# Mutating a minibinder against a Mu transposase domain-containing protein

The target was a Mu transposase domain-containing protein from Bacilli, possibly just one domain of it.

Target sequence: MRGVYDYGVTTKQTVDKYSFVHVWGNSYSVPDYLVGQKVTVKRYLNELETVGSSQVIATHPIQKGEKQYSVDIRHYLTTFLRKTKSLEHSLVLKKTPNLRRCFLQYYQKIPRRFLQFVEQHLGDYIDQLIIQLEEEAIKDQKVFKAPPVRAVNEARNQLQEYNVIHRVRKVTNK

Starting binder: DSDEEFRALFREVLRRLEERAAARGQPGQGRRHAYKNHIQLVKAYDRKESGEMSEEEFDRFIDAIIAAN

Computed backbone of the complex, before any changes:
């Protein structure tokens, strides 16, 4: 909880193409649907908040020094749900080594399952997310030596997109 | 391009979901619904913008998404 006298310093910034705002030489992720949009950035003594539409949409600890990255994987959900194969070698995972270790150990061959669990825990604190991801992976391993979930999900998603386009064409006969 | 078009649709869907969730006493839940159902929601919004779905039909769809989760 912030002290009564920590009012913060407020600026406005456009979210860059990698979904970052920049404060004093350090990069802080924001939700990726805001790429190219202006957000309000409030810098407090120990935390940085990003505000959109009068609600806090991201919170990060203040990074010391320069050229540091504070990255929240939950901010990249729409990016990686659409481009799942890009996740393994992404800057996002490179800058979150504990999360990357979890991903490589348990989810490297089922990246969509990883993203599904991240999606299910959007409201949780980031520190708890890694613990929950490891717990879910251990449950899955006990149930299975299952087939590659990624390949099945990719085929299903492609079929769903095809079926959506087909239905839209039928409905747009006006 | 297509990424920008998707983000623009997603932002508008999210705005609408946050409004409806707050009206139902569930502030902050709209983001969860938007991510969980993003393909369906973007499709429905596109149909609303094209005139294939009315504003009222879209609102009922949004309400159904919130109620189902």
């Amino acid at each position: 909880m912030r002290g009564v006298y920590d009012y913060g310093v407020t600026t406005k910034q456009t979210v860059d193409k990698y979904s970052f705002v920049h404060v004093w030489g350090n990069s802080y992720s924001v939700p990726d649907y805001l790429v190219g949009q202006k957000v309000t950035v409030k810098r407090y003594l120990n935390e940085l908040e990003t505000v959109g539409s009068s609600q806090v949409i991201a919170t990060h600890p203040i990074q010391k020094g320069e050229k540091q990255y504070s990255v929240d994987i939950r901010h990249y959900l729409t990016t990686f749900l659409r481009k799942t194969k890009s996740l393994e070698h992404s800057l996002v995972l490179k800058k979150t080594p504990n999360l990357r270790r979890c991903f490589l150990q348990y989810y490297q061959k089922i990246p969509r399952r990883f993203l599904q669990f991240v999606e299910q825990h959007l409201g949780d604190y980031i520190d708890q997310l890694i613990i929950q991801l490891e717990e879910e992976a251990i449950k899955d391993q006990k149930v299975f030596k299952a087939p590659p979930v990624r390949a099945v999900n990719e085929a299903r998603n492609q079929l769903q997109e095809y079926n959506v386009i087909h239905r839209v064409r039928k409905v747009t006969n006006k | 391009d297509s990424d920008e078009e998707f983000r623009a649709l997603f932002r508008e869907v999210l705005r609408r979901l946050e409004e409806r969730a707050a009206a139902r006493g569930q502030p902050g839940q709209g983001r969860r619904h938007a991510y969980k159902n993003h393909i369906q929601l973007v499709k429905a919004y596109d149909r609303k913008e094209s005139g294939e779905m009315s504003e009222e039909e879209f609102d009922r769809f949004i309400d159904a998404i919130i109620a189902a989760n």

All structures and binding outcomes here were predicted by computer rather than measured.

## Round 1: Asp46Glu

With Asp46Glu, the binder was predicted to bind much better. Asp46, on its second helix, had no steady target contact, and the longer glutamate only grazed the target's Arg82. The pose shifted, however: the binder's Ser2 and His38 gained hydrogen bonds to Arg82 and Thr78 respectively, and its Tyr35 packed against Glu119. The benefit may have come from this resettling. This became the running best.

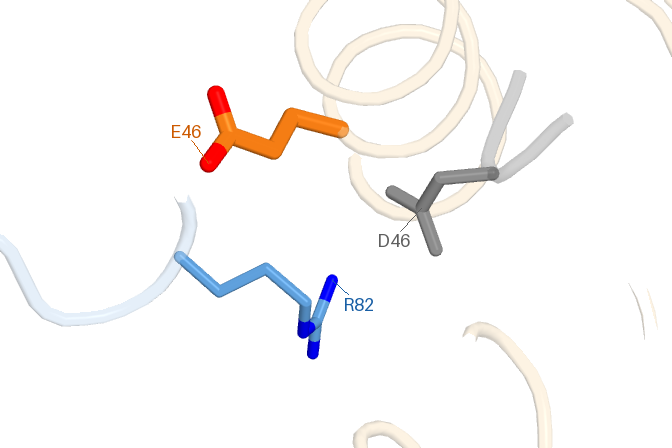
Asp46Glu near the target's Arg82, with the old binder laid onto the new pose (old side chain gray, new one orange, target residues blue). These views use one predicted model apiece and draw its polar contacts as dashes; a bond that most other predictions lack is treated as absent in the text.

## Round 2: Ser2Glu and Gln40Leu

Ser2Glu with Gln40Leu fell far behind the running best in predicted binding. On the first helix, Glu2 barely reached the target's Arg82, to which serine had hydrogen-bonded. Position 40 had no steady contact either way. The binder moved, gaining packing on Ile57 but losing it on Glu119, Thr78 and Arg82. The lost hydrogen bond is a plausible cause, though the mutations were not separated.

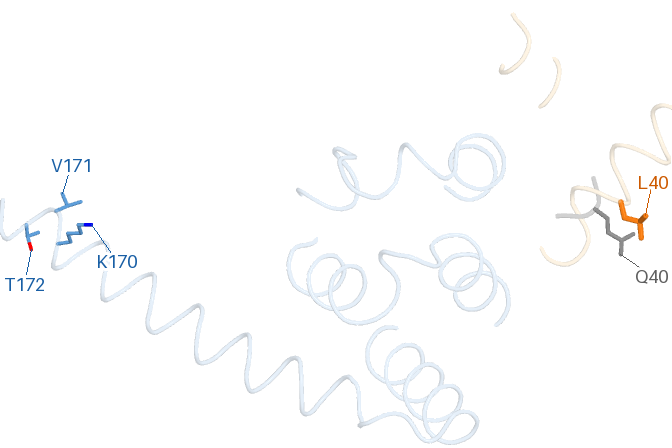
Gln40Leu, with the target's Lys170, Val171 and Thr172.

## Round 3: Leu14Trp

After Leu14Trp, predicted affinity was far lower. Leucine on the first helix had packed against the target's Tyr33. Tryptophan kept that contact and added Ile57, while the binder's Glu18 gained a hydrogen bond to Gln55. These additions do not explain the drop, though the bulky ring may have fitted awkwardly.

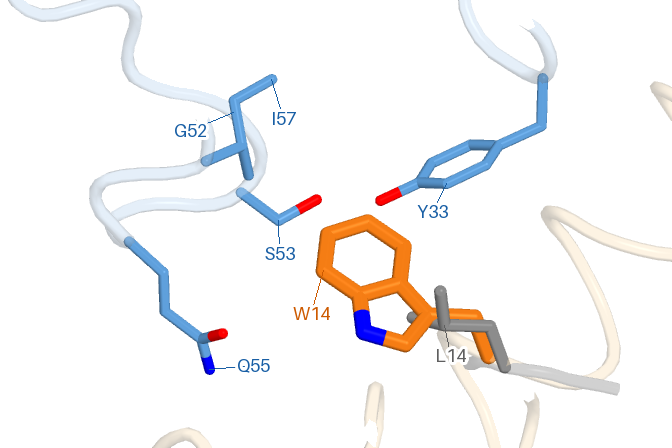
Leu14Trp, with the target's Tyr33, Gln55 and Ile57.

## Round 4: His38Leu

Given His38Leu, the binder was expected to bind better. Histidine on the second helix had packed against the target's Leu77, Thr78 and Leu81 and hydrogen-bonded to Thr78 and Glu119. Leucine kept the packing without the hydrogen bonds, and the binder's Tyr35 slipped off Glu119 as the pose adjusted. A nonpolar side chain probably suited this leucine-lined patch better. Leu38 joined Glu46 in the running best.

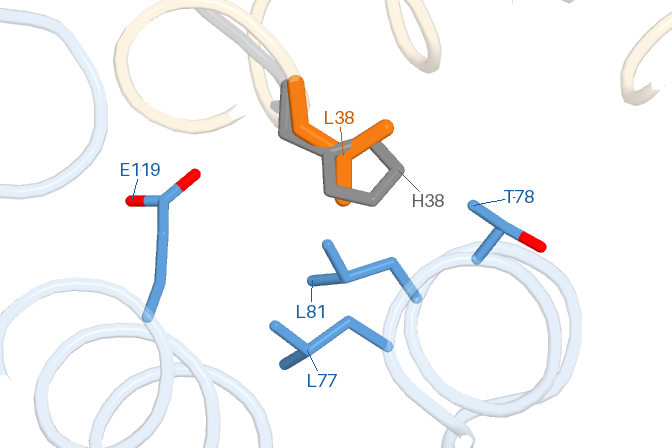
His38Leu, with the target's Leu77, Thr78, Leu81 and Glu119.

## Round 5: Arg31Glu

Arg31Glu badly underperformed the running best in the predictions. Arginine on the second helix had only brushed the target's Pro31, Tyr33 and Ile57, yet the glutamate variant could not be placed with confidence. Such light contacts say little about why. Reversing the charge may have disturbed the interface or the binder itself.

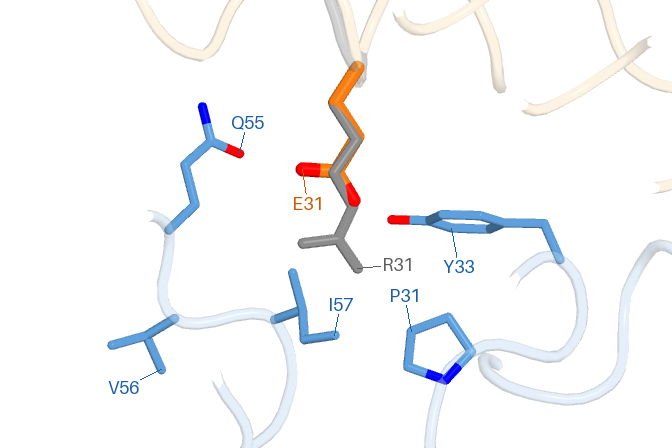
Arg31Glu laid onto the earlier design's pose, with the target's Pro31, Tyr33 and Ile57.

## Round 6: Arg7Leu

Following Arg7Leu, computed affinity fell sharply. Arginine on the first helix had lain against the target's Tyr33 and Val35, and with leucine no reliable pose emerged. Arginine offers a long nonpolar stem and a charged tip, so a shorter, branched substitute may have lacked the reach or the charge.

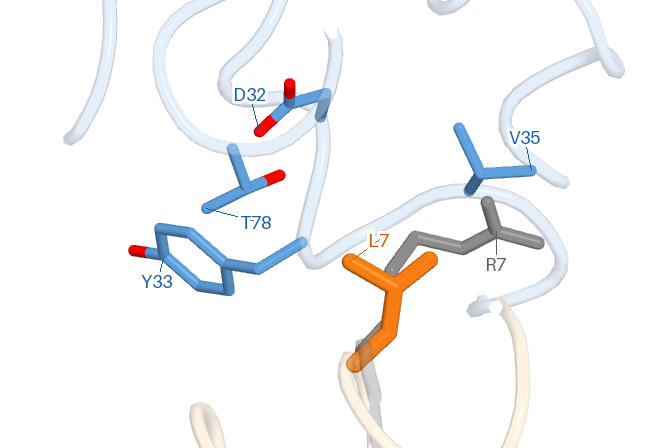
Arg7Leu, with the target's Asp32, Tyr33 and Val35.

## Round 7: Leu38Ile and Glu46Ala

With Leu38Ile and Glu46Ala, the binder was predicted to bind much worse. Ile38 still touched the target's Thr78 and Leu81 but missed Leu77, and Ala46 gave up glutamate's faint contact with Arg82. In the altered pose, the binder's Ile39 left Gln116 and its Val42 left Arg82. Isoleucine branches closer to the backbone and may have filled the patch poorly, but either mutation could have been responsible.

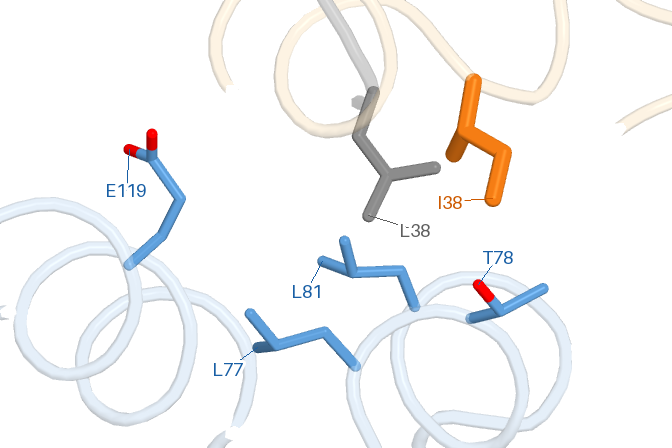
Leu38Ile, with the target's Leu77, Thr78 and Leu81.

## Round 8: Glu46Trp

Glu46Trp ranked far below the running best in modelled binding. Tryptophan packed against the target's Arg82, which glutamate had hardly touched, but the binder shifted and its Tyr45 lost that same arginine. The binder's Arg7 gained a hydrogen bond to the backbone of Asp32. Since aspartate had also fared poorly here, both glutamate's length and its charge may have mattered.

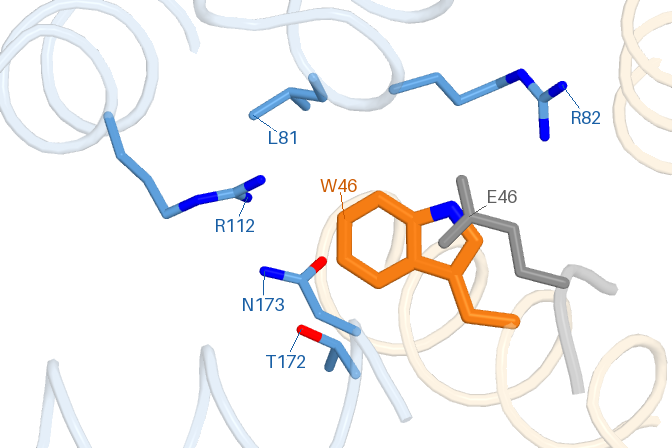
Glu46Trp, with the target's Leu81, Arg82 and Arg112.

## Round 9: Glu18Pro and Tyr45Arg

After Glu18Pro and Tyr45Arg, predicted affinity was much lower. Glu18 had skimmed the target's Gln55 and Tyr45 had rested on its Arg82, but the variant had no dependable pose. Proline tends to break helices, and a new arginine could repel Arg82, so either was a reasonable suspect.

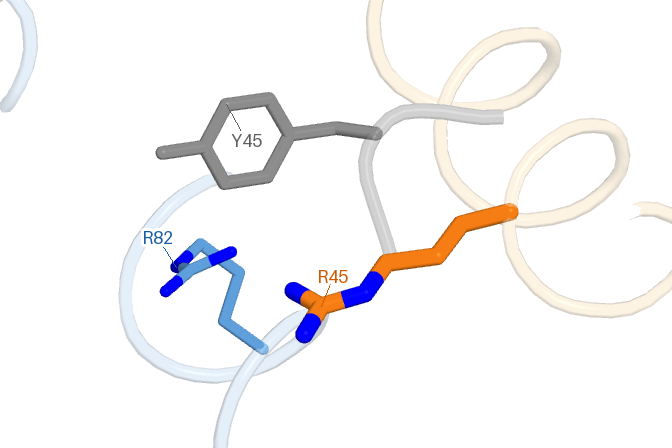
Tyr45Arg laid onto the earlier design's pose, with the target's Arg82.

## Round 10: Arg11Glu

Carrying Arg11Glu, the binder was expected to bind far more weakly. Arginine on the first helix had packed against the target's Tyr33 and Gln37 and hydrogen-bonded to the Tyr33 backbone. Glutamate still touched Tyr33 but bonded to Gln37 instead, and the binder's Val42 came off Arg82 as the pose changed. Glutamate cannot donate a hydrogen bond to a backbone carbonyl, which probably cost an anchor.

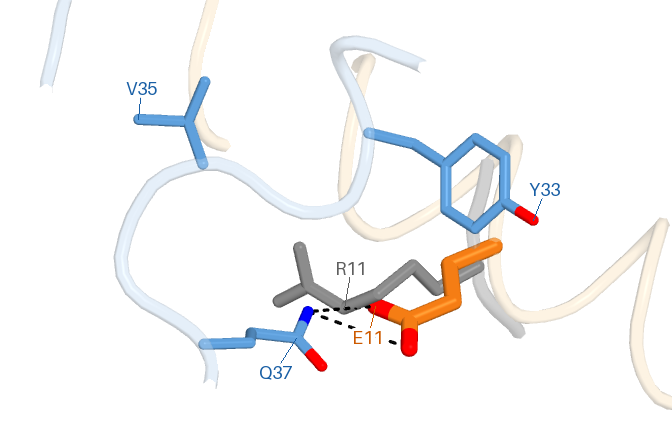
Arg11Glu, with the target's Tyr33, Val35 and Gln37.

## Round 11: Ile39Thr

Ile39Thr trailed the running best by a wide predicted margin. Isoleucine on the second helix had packed against the target's Leu81 and Gln116, whereas threonine left the binder's placement uncertain. Smaller and more polar, it likely covered too little of that surface.

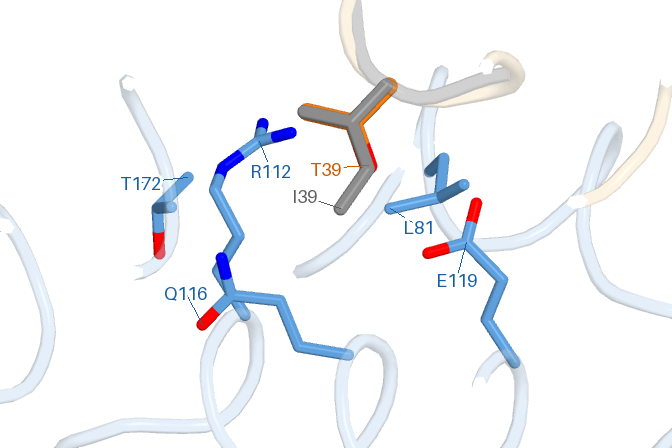
Ile39Thr laid onto the earlier design's pose, with the target's Leu81 and Gln116.

## Round 12: Phe10Trp and Gln40Ser

After Phe10Trp and Gln40Ser, computed affinity was far lower. Phe10, on the first helix, had packed against the target's Tyr33, and tryptophan touched Thr78 as well. Position 40 again made no steady contact. The pose moved and the binder's Tyr35 lost Tyr33, perhaps crowded out by the larger ring, although a role for Ser40 could not be excluded.

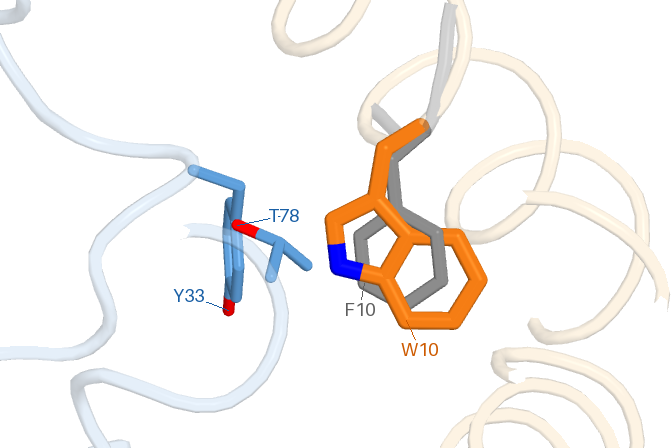
Phe10Trp, with the target's Tyr33 and Thr78.

## Round 13: Val42Lys

With Val42Lys, the binder was predicted to bind much worse. Valine on the second helix had packed against the target's Leu81 and Arg82, and lysine kept only Arg82. The binder repositioned: its Phe6 and Tyr45 left Arg82 and its Leu38 left Thr78, while Asp3 gained packing on Arg82 and hydrogen bonds formed to Gln55 and Glu119. A positive charge beside an arginine was probably a poor trade for nonpolar packing.

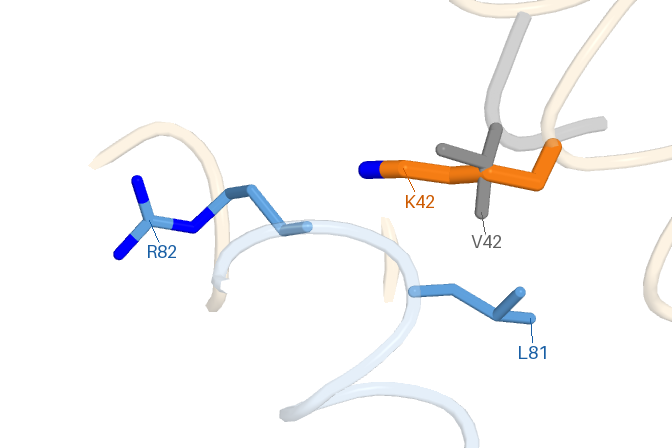
Val42Lys, with the target's Leu81 and Arg82.

## Round 14: Tyr35Phe

Tyr35Phe underperformed the running best in predicted binding. Both rings packed from the second helix against the target's Tyr33, Leu77 and Leu122, though the pose shifted. The hydroxyl apparently helped, but the contacts did not show how.

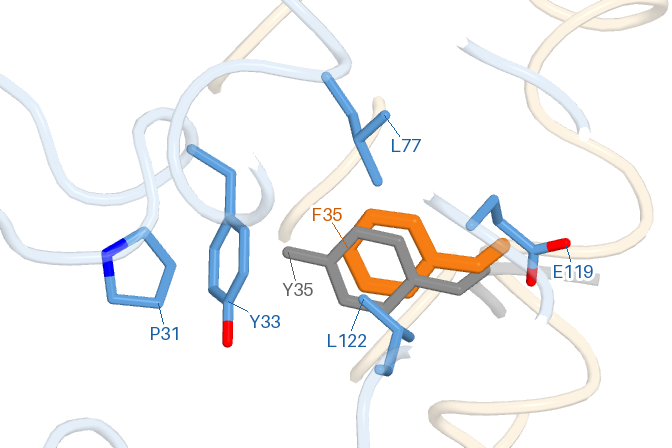
Tyr35Phe, with the target's Tyr33, Leu77 and Leu122.

## Round 15: Ile39Met and Tyr45Phe

After Ile39Met and Tyr45Phe, predicted affinity was higher. Both positions kept their target partners, Leu81 and Gln116 for Met39 and Arg82 for Phe45. The pose adjusted, and the binder's Glu49 formed a salt bridge with Arg82. That bridge, or a closer fit by the flexible methionine, may explain the gain, but neither mutation could be credited alone. Both entered the running best.

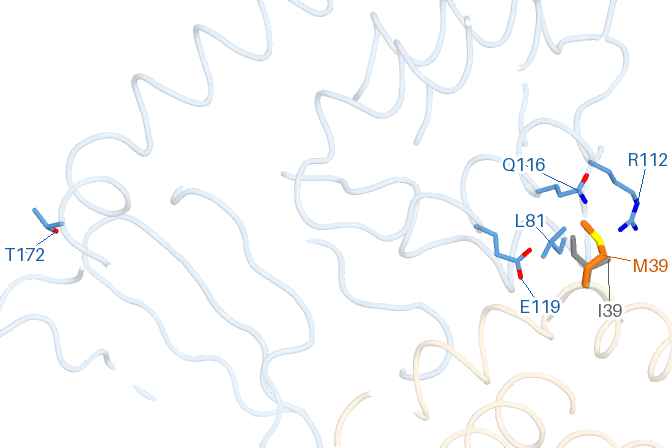
Ile39Met, with the target's Leu81 and Gln116.

## Round 16: Leu38Glu

Given Leu38Glu, the binder was expected to bind worse. Glutamate hydrogen-bonded to the target's Thr78 and packed against Thr78 and Leu81, but lacked leucine's contact with Leu77. The binder's Glu49 also lost its salt bridge to Arg82. As with histidine, a hydrogen bond here seemed worth less than a good nonpolar fit.

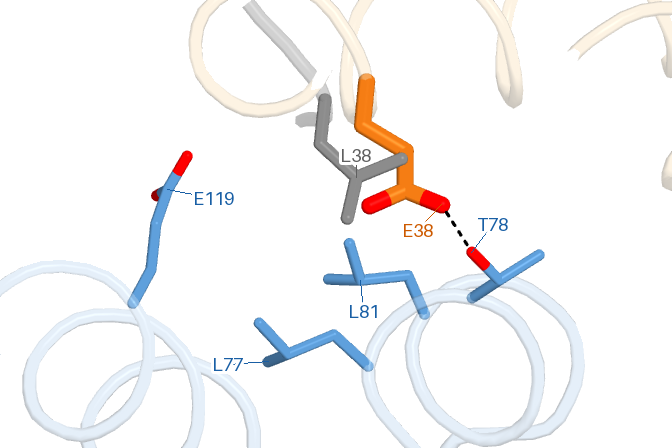
Leu38Glu, with the target's Leu77, Thr78 and Leu81.

## The overall best design

The best design came from round 15 and carried His38Leu, Ile39Met, Tyr45Phe and Asp46Glu, all on the second helix. It was predicted to bind far better than the starting binder, with a confidently modelled interface.

Final binder: DSDEEFRALFREVLRRLEERAAARGQPGQGRRHAYKNLMQLVKAFERKESGEMSEEEFDRFIDAIIAAN

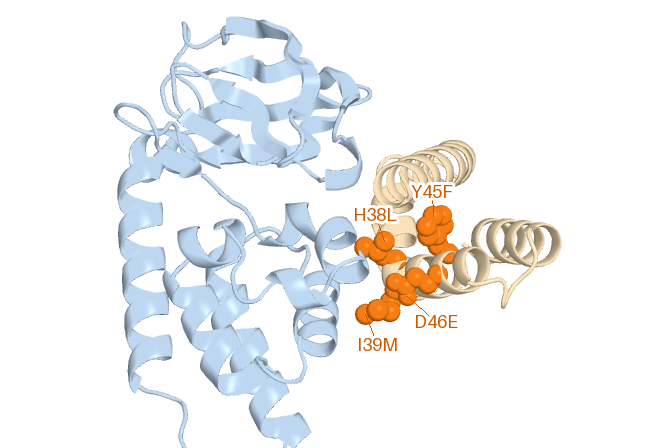
The final complex, with the target pale blue, the binder pale orange and the side chains that differ from the start as orange spheres.

## What this target wants from a binder

Around the target's Tyr33, the predictions favored packing from the binder's Arg7, Phe10, Arg11, Leu14 and Tyr35, with Arg11 also bonding to the target's backbone. They favored keeping Arg31 too, which ended up hydrogen-bonded to the backbone of Ile57.

Over the target's Leu77, Thr78 and Leu81, they favored nonpolar side chains: leucine at binder position 38, methionine or isoleucine at 39, and valine at 42.

At the target's Arg82, the favored design combined packing from Phe6 and Phe45, hydrogen bonds from Ser2, and salt bridges from Asp3 and Glu49. Its Asp3 also paired with the target's Lys83, and its Glu46 with Arg112.

The predictions argued against replacing the binder's arginines at 7, 11 and 31, removing the Tyr35 hydroxyl, or putting charged or polar side chains at 38, 39 and 42. They also disfavored tryptophan at 14 and 46, and possibly at 10, even though it added contacts at each position.